# Design review: a nanobody against a putative *Desulfitobacterium* transcriptional regulator

The target is a putative transcriptional regulator from *Desulfitobacterium*.

Target sequence: MGVKNRLKEIRHQMFFDKKKDIAEFLGLAPANYSRYEHQHVQPSLEMALKMARKLNMKVEDIVYLEESPDE

Starting nanobody, numbered sequentially along the chain: QVQLVESGGGLVQAGGSLRLSCAASGFTSSFARMHWYRQAPGKEREWVAAIVITIGRTHYADSVKGRFTISRDNAKNTVYLQMNSLKPEDTAVYYCNVQIGLIFRGGKQYWGQGTQVTVSS

Here is the predicted structure of the unmutated complex.
Amino acid sequence: MGVKNRLKEIRHQMFFDKKKDIAEFLGLAPANYSRYEHQHVQPSLEMALKMARKLNMKVEDIVYLEESPDE
Amino acid sequence: QVQLVESGGGLVQAGGSLRLSCAASGFTSSFARMHWYRQAPGKEREWVAAIVITIGRTHYADSVKGRFTISRDNAKNTVYLQMNSLKPEDTAVYYCNVQIGLIFRGGKQYWGQGTQVTVSS
Repeated sequence: MGVKNRLKEIRHQMFFDKKKDIAEFLGLAPANYSRYEHQHVQPSLEMALKMARKLNMKVEDIVYLEESPDE
Repeated sequence: QVQLVESGGGLVQAGGSLRLSCAASGFTSSFARMHWYRQAPGKEREWVAAIVITIGRTHYADSVKGRFTISRDNAKNTVYLQMNSLKPEDTAVYYCNVQIGLIFRGGKQYWGQGTQVTVSS
């Protein structure tokens, strides 16, 4: 339970074929982007807001709080 | 109400060029992807090209890469498909499609009525 991100889905829907392509677009090292995409680490609030600006999206479309209906 | 109107189809000789237009209305500054699809007689509809409206990123099917260019005119809310070096196998009805919103956020798609492109030998 915690913060998750939708970067994998966003990458595909915005036609970034490789992780390095979206990493370059976002100004990130490919290894750091890959850790976000695989959910090994989550972007900080500042990083998520920067991603939202570059992708022209709402931050809530990029990161979200994973919830359980019964938790 | 989202509406898509294609235009610019016609008859052209092989090696020629055409520019298709897809005029869009009924949606504003939201995440959207505009696509061109085509369907030749007796074939399944196939994807041709796409543009992400918000960031301008483009993508093309291998069969048209290097010959077709998708673009957008923000002032006219219109997406174009510039088709160069046309071949008889490009003959099809070309459809505009828009996908509004992220798919996992309940995104919706809409289709135009299509425009005929015929490429003669």

All structures and outcomes here are computed rather than measured, so real binding may differ.

## The CDR loops around target Gln13 to Phe16

Trial 1 makes L102P+R105Y in CDR3. Leu102 rests against the target's Ile10, Met57 and Asp61, while Arg105 forms a salt bridge with target Asp61 but lies near the like-charged target Arg6. Predicted binding is about the same, so the starting design remains the parent sequence. Pro102 touches only Asp61, and Tyr105 has no stable contact. Relief from charge repulsion may offset the lost interactions.

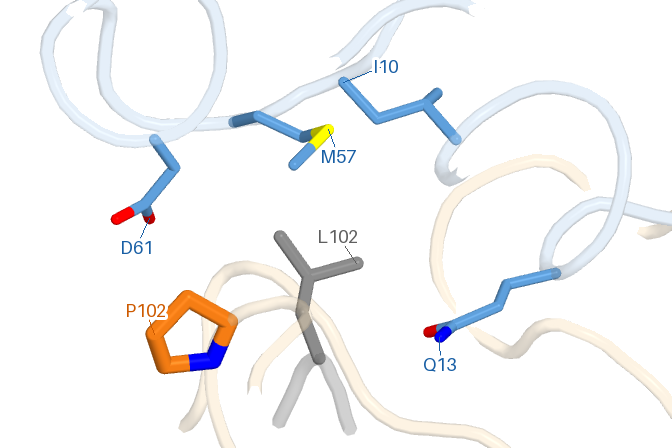
L102P, with the old side chain in gray, the new one in orange, and target Ile10, Gln13, Met57 and Asp61 in blue. These views use one predicted model apiece and draw its polar contacts as dashes; only those that persist from model to model count as bonds in the text.

Trial 2 combines F31H+R57G. Phe31 in CDR1 lies against target Gln13 and Met14, and Arg57 in CDR2 hydrogen-bonds to the backbone of target Phe15 while touching target Phe16. The pair is expected to hurt and is dropped. The variant cannot be placed reliably on the target, so its contacts offer no explanation.

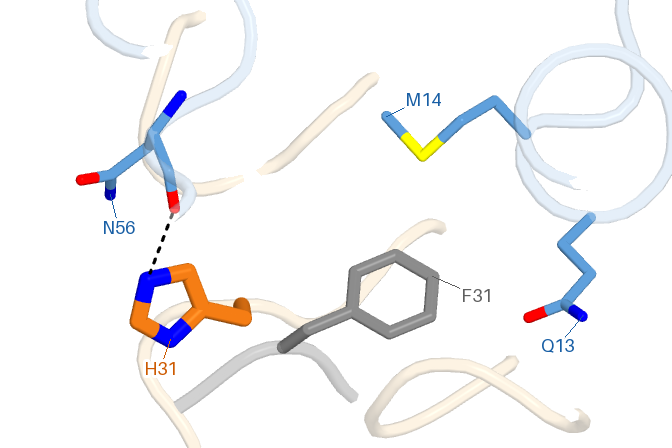
F31H beside target Gln13, Met14 and Asn56.

In trial 3, R57I+F104Q replaces the same arginine along with CDR3's Phe104, which leans on target Arg6 and Glu9. Little change in binding is expected, and the parent sequence stays. Ile57 keeps the Phe16 contact without the hydrogen bond, and Gln104 only grazes target Glu9 and Gln13. Gains elsewhere may compensate: binder His35 reaches target Phe15, and binder Arg105 forms a salt bridge with Glu9.

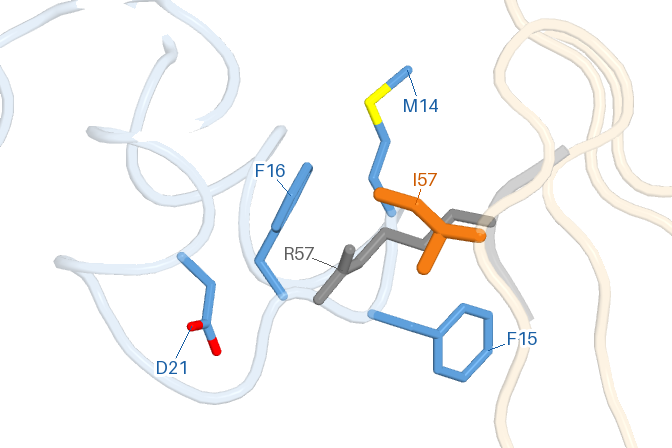
R57I with target Met14, Phe15, Phe16 and Asp21.

Trial 4, F31L+I103V, changes two neighbors of target Gln13. Phe31 touches it and target Met14, while Ile103 in CDR3 both touches it and hydrogen-bonds to it through the binder's backbone. This variant is predicted to bind about as tightly as the parent sequence and is not kept. Leu31 merely brushes target Met14 and Met57, which suggests that the phenylalanine's contacts contribute little. Val103 preserves the Gln13 interactions, as a similar beta-branched residue might.

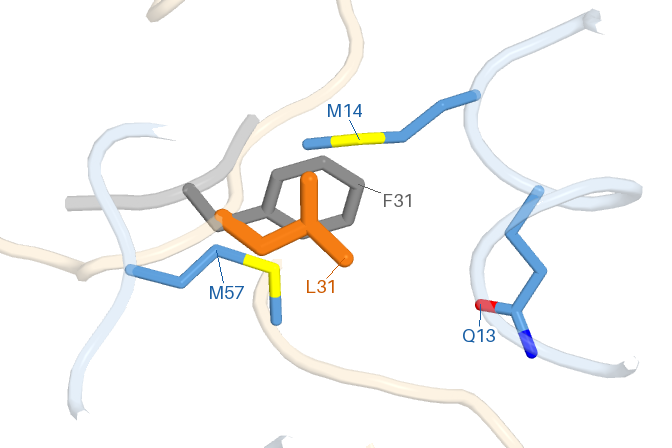
F31L near target Gln13, Met14 and Met57.

Trial 5 introduces H59M+L102T. His59 in CDR2 contacts target Phe15, and Leu102 contacts target Ile10, Met57 and Asp61. The mutations are expected to make little difference, and neither carries forward. Met59 still meets Phe15, whereas Thr102 has no lasting partner. Binder Ile103 trades its hydrogen bond to target Gln13 for contact with target Glu9, so CDR3 seems able to rearrange at little cost.

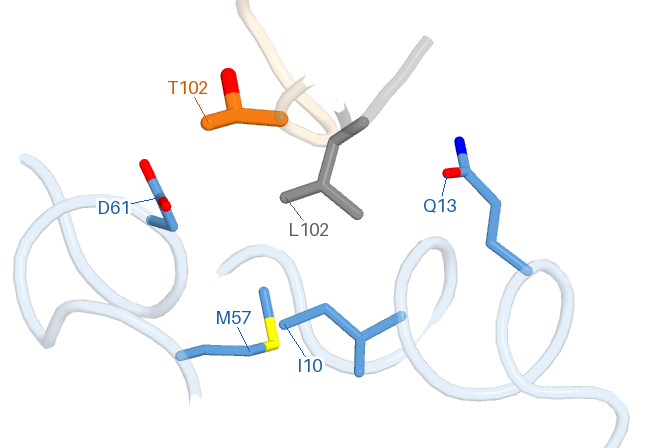
L102T with target Ile10, Gln13, Met57 and Asp61.

Trial 6 makes F31M+V52L, where Phe31 adjoins target Gln13 and Met14, and Val52 in CDR2 sits against target Met14 and Phe15. The variant is predicted to bind more weakly and is set aside. No dependable bound arrangement emerges. A larger leucine could crowd the Met14 and Phe15 surface, but there are no contacts to test that idea.

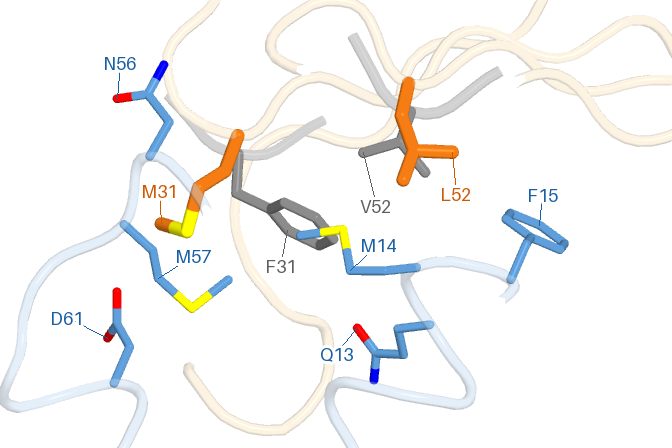
F31M+V52L among target Gln13, Met14, Phe15, Asn56, Met57 and Asp61.

In trial 7, T54S+L102G trims Thr54, a CDR2 residue touching target Asn56, and removes the leucine side chain that meets target Ile10, Met57 and Asp61. Expected binding hardly moves, leaving the parent sequence in place. Ser54 retains the Asn56 contact. The backbone hydrogen bond to target Gln13 passes from binder Ile103 to Gly102, and Ile103 now reaches target Arg6 and Ile10, perhaps standing in for the missing leucine.

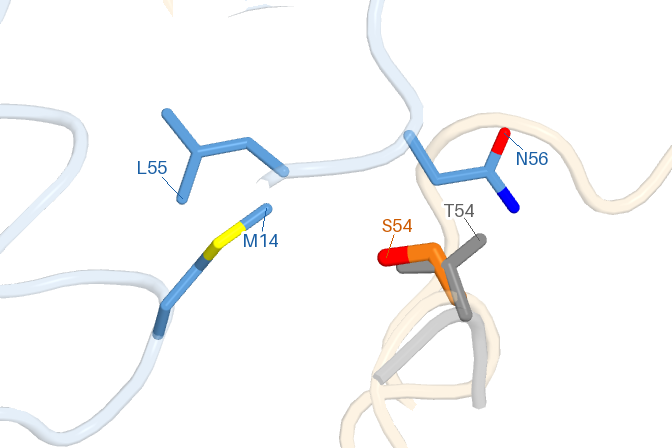
T54S beside target Met14, Leu55 and Asn56.

## Aromatic side chains along the target's first helix

Trial 8 applies F31Y+F104W to the phenylalanines that contact target Gln13 and Met14, and target Arg6 and Glu9, respectively. The result is predicted to bind more tightly and becomes the parent sequence.

Tyr31 occupies a different site, lying against target Met57 and Asp61 and hydrogen-bonding to Asp61 and the backbone of target Lys58. Its hydroxyl plausibly anchors the ring in a way that phenylalanine cannot. The broader ring of Trp104 keeps the old contacts and adds the hydrophobic target Ile10. Elsewhere, binder His35 meets target Phe15, Leu102 leaves target Met57, and Arg105 no longer sits close to target Arg6. Either mutation, or both, could account for the gain.

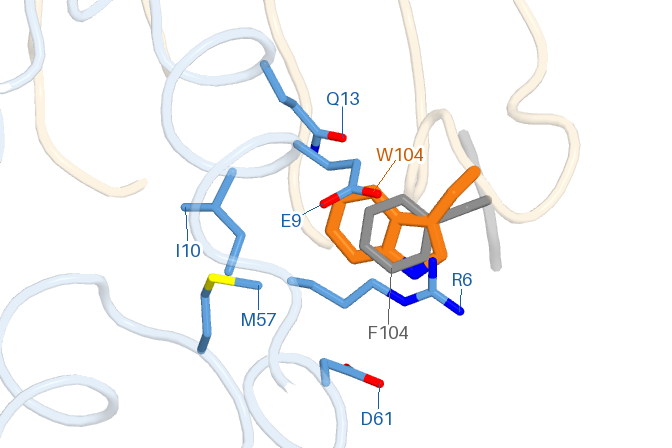
F104W with target Arg6, Glu9, Ile10, Gln13, Met57 and Asp61.

## The surface around target Phe15 and Phe16

Trial 9 makes R57L+R105N. Arg57 now touches target Phe15 and Phe16 and still bonds to the Phe15 backbone, while Arg105 pairs with target Asp61. These mutations are expected to hurt and are discarded. Leu57 keeps only Phe16, Asn105 finds no consistent partner, and binder Ile55 loses Phe16. Binder His59 gains hydrogen bonds to the backbone of target Met14 and Phe15, apparently too little to repay the losses.

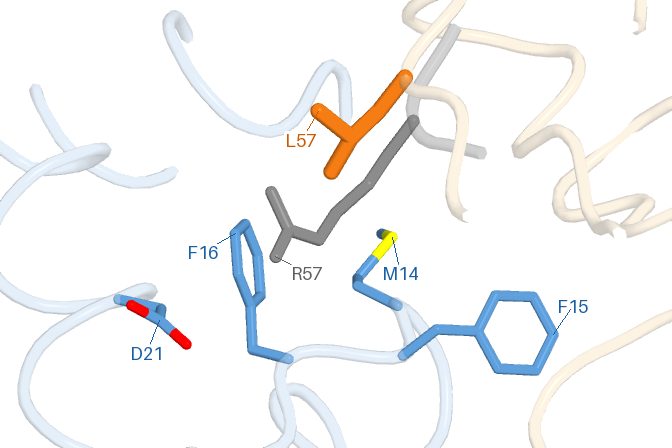
R57L near target Met14, Phe15, Phe16 and Asp21.

Trial 10, R57A+I103V, shortens that same arginine at target Phe15 and Phe16, together with the isoleucine at target Gln13. Weaker binding is predicted, so the parent sequence stands. Ala57 loses touch with the target, and binder Ile55 loses target Met14, although His59 again picks up the backbone hydrogen bonds. Val103 holds its Gln13 contacts, making position 57 the likelier cause. Since Ile57 is tolerated in trial 3, lost packing may matter more than the arginine's hydrogen bond alone.

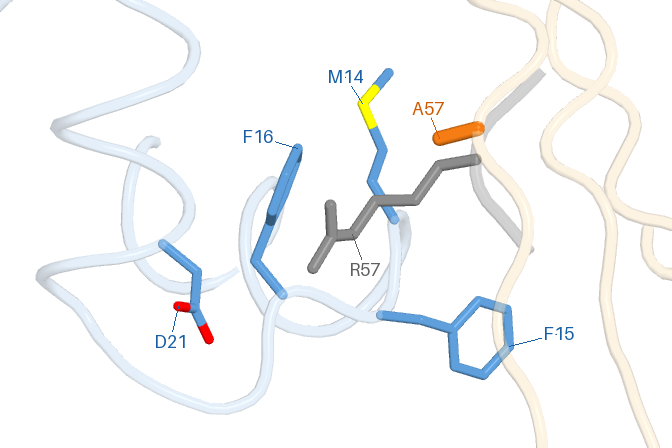
R57A with target Met14, Phe15, Phe16 and Asp21.

In trial 11, R33L+L102P changes Arg33 of CDR1, which here touches target Gln13, and Leu102, which touches target Asp61. The variant is predicted to bind far more weakly and is dropped. Leu33 contacts target Phe15 instead of Gln13, Pro102 only skims Gln13, and binder Arg57 no longer lies against Phe15. These modest shifts do not readily explain so large a loss. Proline is tolerated in trial 1, so the cause may be leucine's fit at 33, or a rigid proline suiting the Trp104 loop less well.

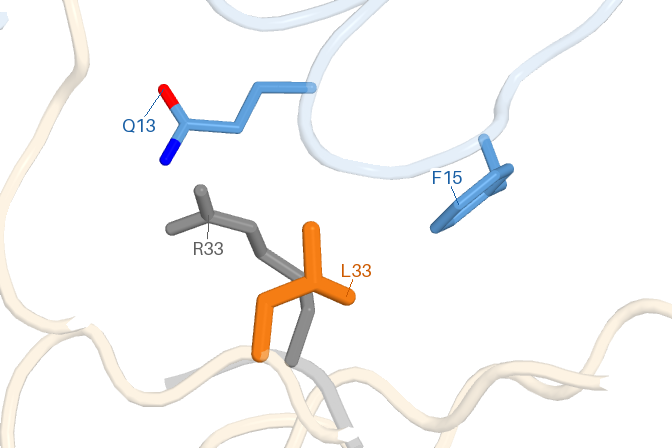
R33L beside target Gln13 and Phe15.

Trial 12 combines R33Y+I55L. Arg33 meets target Gln13, and Ile55 in CDR2 nestles in a hydrophobic patch formed by target Met14, Phe16, Phe25 and Leu55. The combination is expected to hurt and is not retained. Tyr33 touches Gln13 and Met14, the binder's new Leu55 misses Phe16, and binder Arg57 again loses its packing against target Phe15. Leucine's different branching may fill the patch less well, or the bulky tyrosine may displace its neighbors.

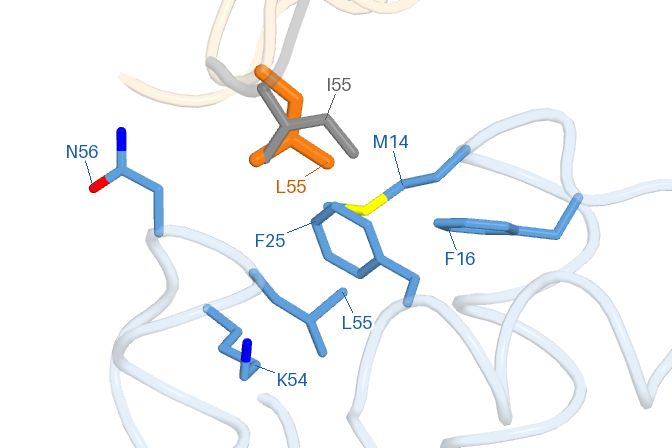
Binder I55L among target Met14, Phe16, Phe25, Lys54, Leu55 and Asn56.

## The loops facing target Glu9, Gln13 and Asp61

Trial 13 makes I103V+G107S in CDR3. Ile103 engages target Gln13, while Gly107 has no regular target contact. The pair is expected to help, and both mutations join the parent sequence. Val103 keeps the same interactions and Ser107 gains none, so contacts do not explain the improvement. Serine might restrain the loop by replacing a flexible glycine, but neither mutation is tested alone.

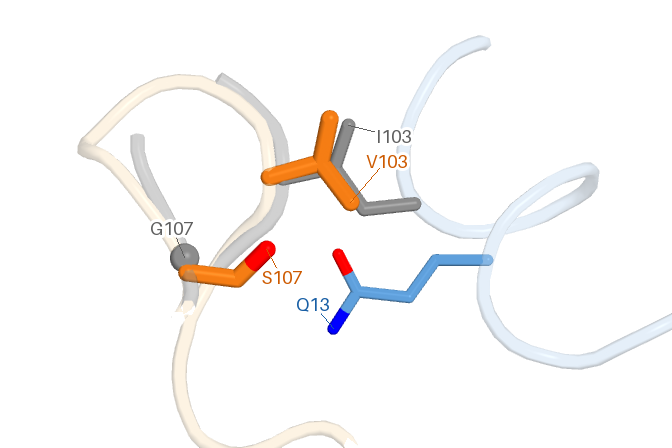
I103V+G107S with target Gln13.

Trial 14, Y31F+T54S, alters the tyrosine that engages target Met57, Lys58 and Asp61, and the threonine beside target Asn56. This design is predicted to bind more weakly, so Tyr31 and Thr54 stay. Phe31 returns to target Gln13 and Met14 without the tyrosine's hydrogen bonds, while Ser54 keeps its contact and adds a backbone hydrogen bond to Asn56. Because T54S is tolerated in trial 7, the missing tyrosine hydroxyl is the more probable cause.

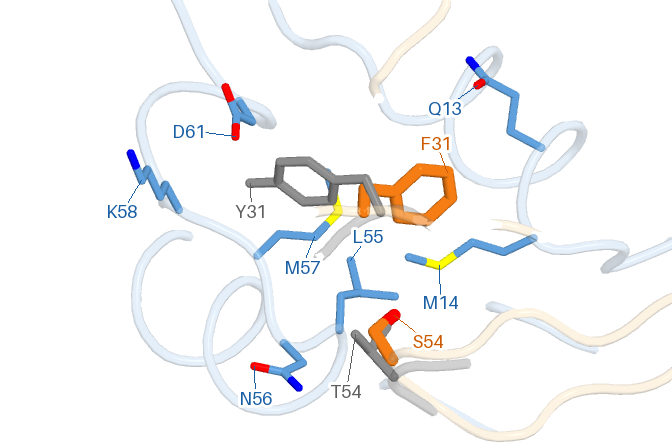
Y31F+T54S with target Gln13, Met14, Asn56, Met57, Lys58 and Asp61.

In trial 15, R33I+Q99E replaces Arg33, now against target Gln13 and Phe15, and Gln99, a CDR3 residue with no persistent target contact. Tighter binding is predicted, and the variant becomes the parent sequence. Ile33 keeps both of the arginine's partners, and Glu99 lightly brushes Gln13. A compact, beta-branched side chain may suit this spot, since neither Leu33 nor Tyr33 touches Gln13 and Phe15 together. Both mutations also make the binder's charge more negative, and their contributions cannot be separated.

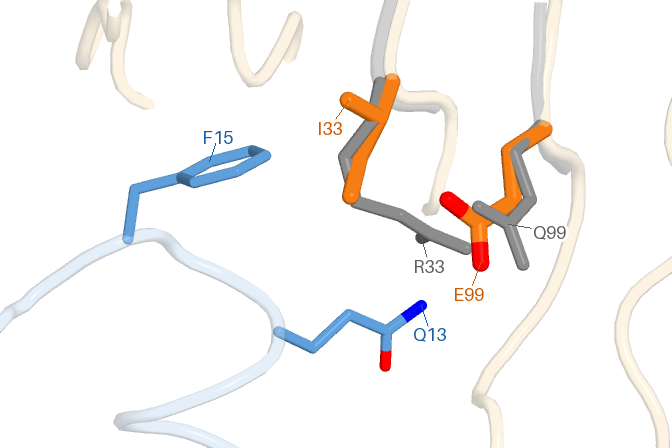
R33I+Q99E beside target Gln13 and Phe15.

Trial 16 introduces E99N+W104D. Glu99 lies at the edge of target Gln13, and Trp104 covers target Arg6, Glu9 and Ile10. The change is expected to hurt greatly and is rejected. Asn99 has no stable contact. Asp104 touches Glu9 and makes a backbone hydrogen bond to it, but brings like charges together and gives up Arg6 and Ile10. Binder Tyr31 also loses its hydrogen bonds to target Lys58 and Asp61. Repulsion and the loss of the large ring may therefore unsettle the interface beyond CDR3.

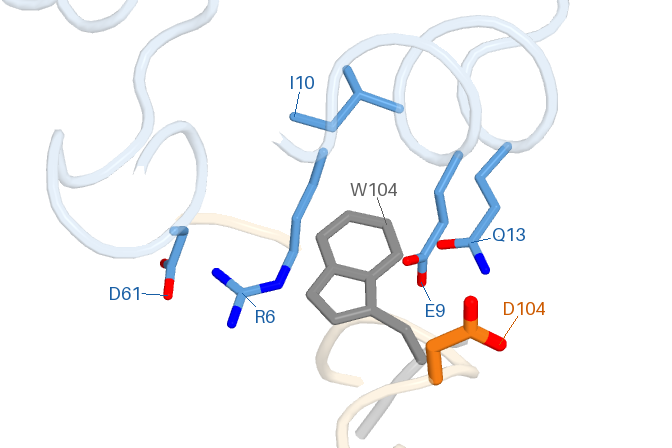
W104D with target Arg6, Glu9, Ile10, Gln13 and Asp61.

## The interface as a whole

The best design comes from trial 15 and carries F31Y+R33I+Q99E+I103V+F104W+G107S. It is predicted to bind far more tightly than the starting nanobody, with moderate confidence in the modelled interface.

Final sequence: QVQLVESGGGLVQAGGSLRLSCAASGFTSSYAIMHWYRQAPGKEREWVAAIVITIGRTHYADSVKGRFTISRDNAKNTVYLQMNSLKPEDTAVYYCNVEIGLVWRGSKQYWGQGTQVTVSS

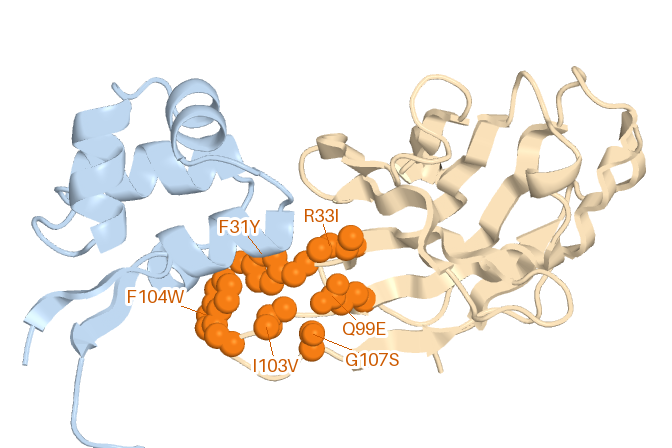
The final complex, with the target in pale blue, the binder in pale orange and side chains that differ from the start as orange spheres.

The predictions favor a tyrosine at binder position 31, hydrogen-bonding to target Asp61 and the Lys58 backbone, together with a tryptophan at 104 over target Arg6, Glu9 and Ile10. Around target Gln13 to Phe16, they favor beta-branched hydrophobic residues on the binder: Ile33, Val52 and Ile55. Binder Arg57 adds packing and a hydrogen bond to the target backbone there. In CDR3, the favored design holds target Gln13 through the backbone of Gly101 and Val103 and pairs Arg105 with target Asp61. Binder Glu99 and Ser107 accompany gains without a clear contact role, while positions 54, 59 and 102 tolerate some changes, at least in the starting design.

Because every mutation comes paired with another, the cautions are inferences. The predictions argue most strongly against an acidic residue at 104 beside target Glu9, and against R33L+L102P. They also disfavor designs that remove the Tyr31 hydroxyl, cut position 57 down to glycine or alanine, or put leucine at 52 or 55.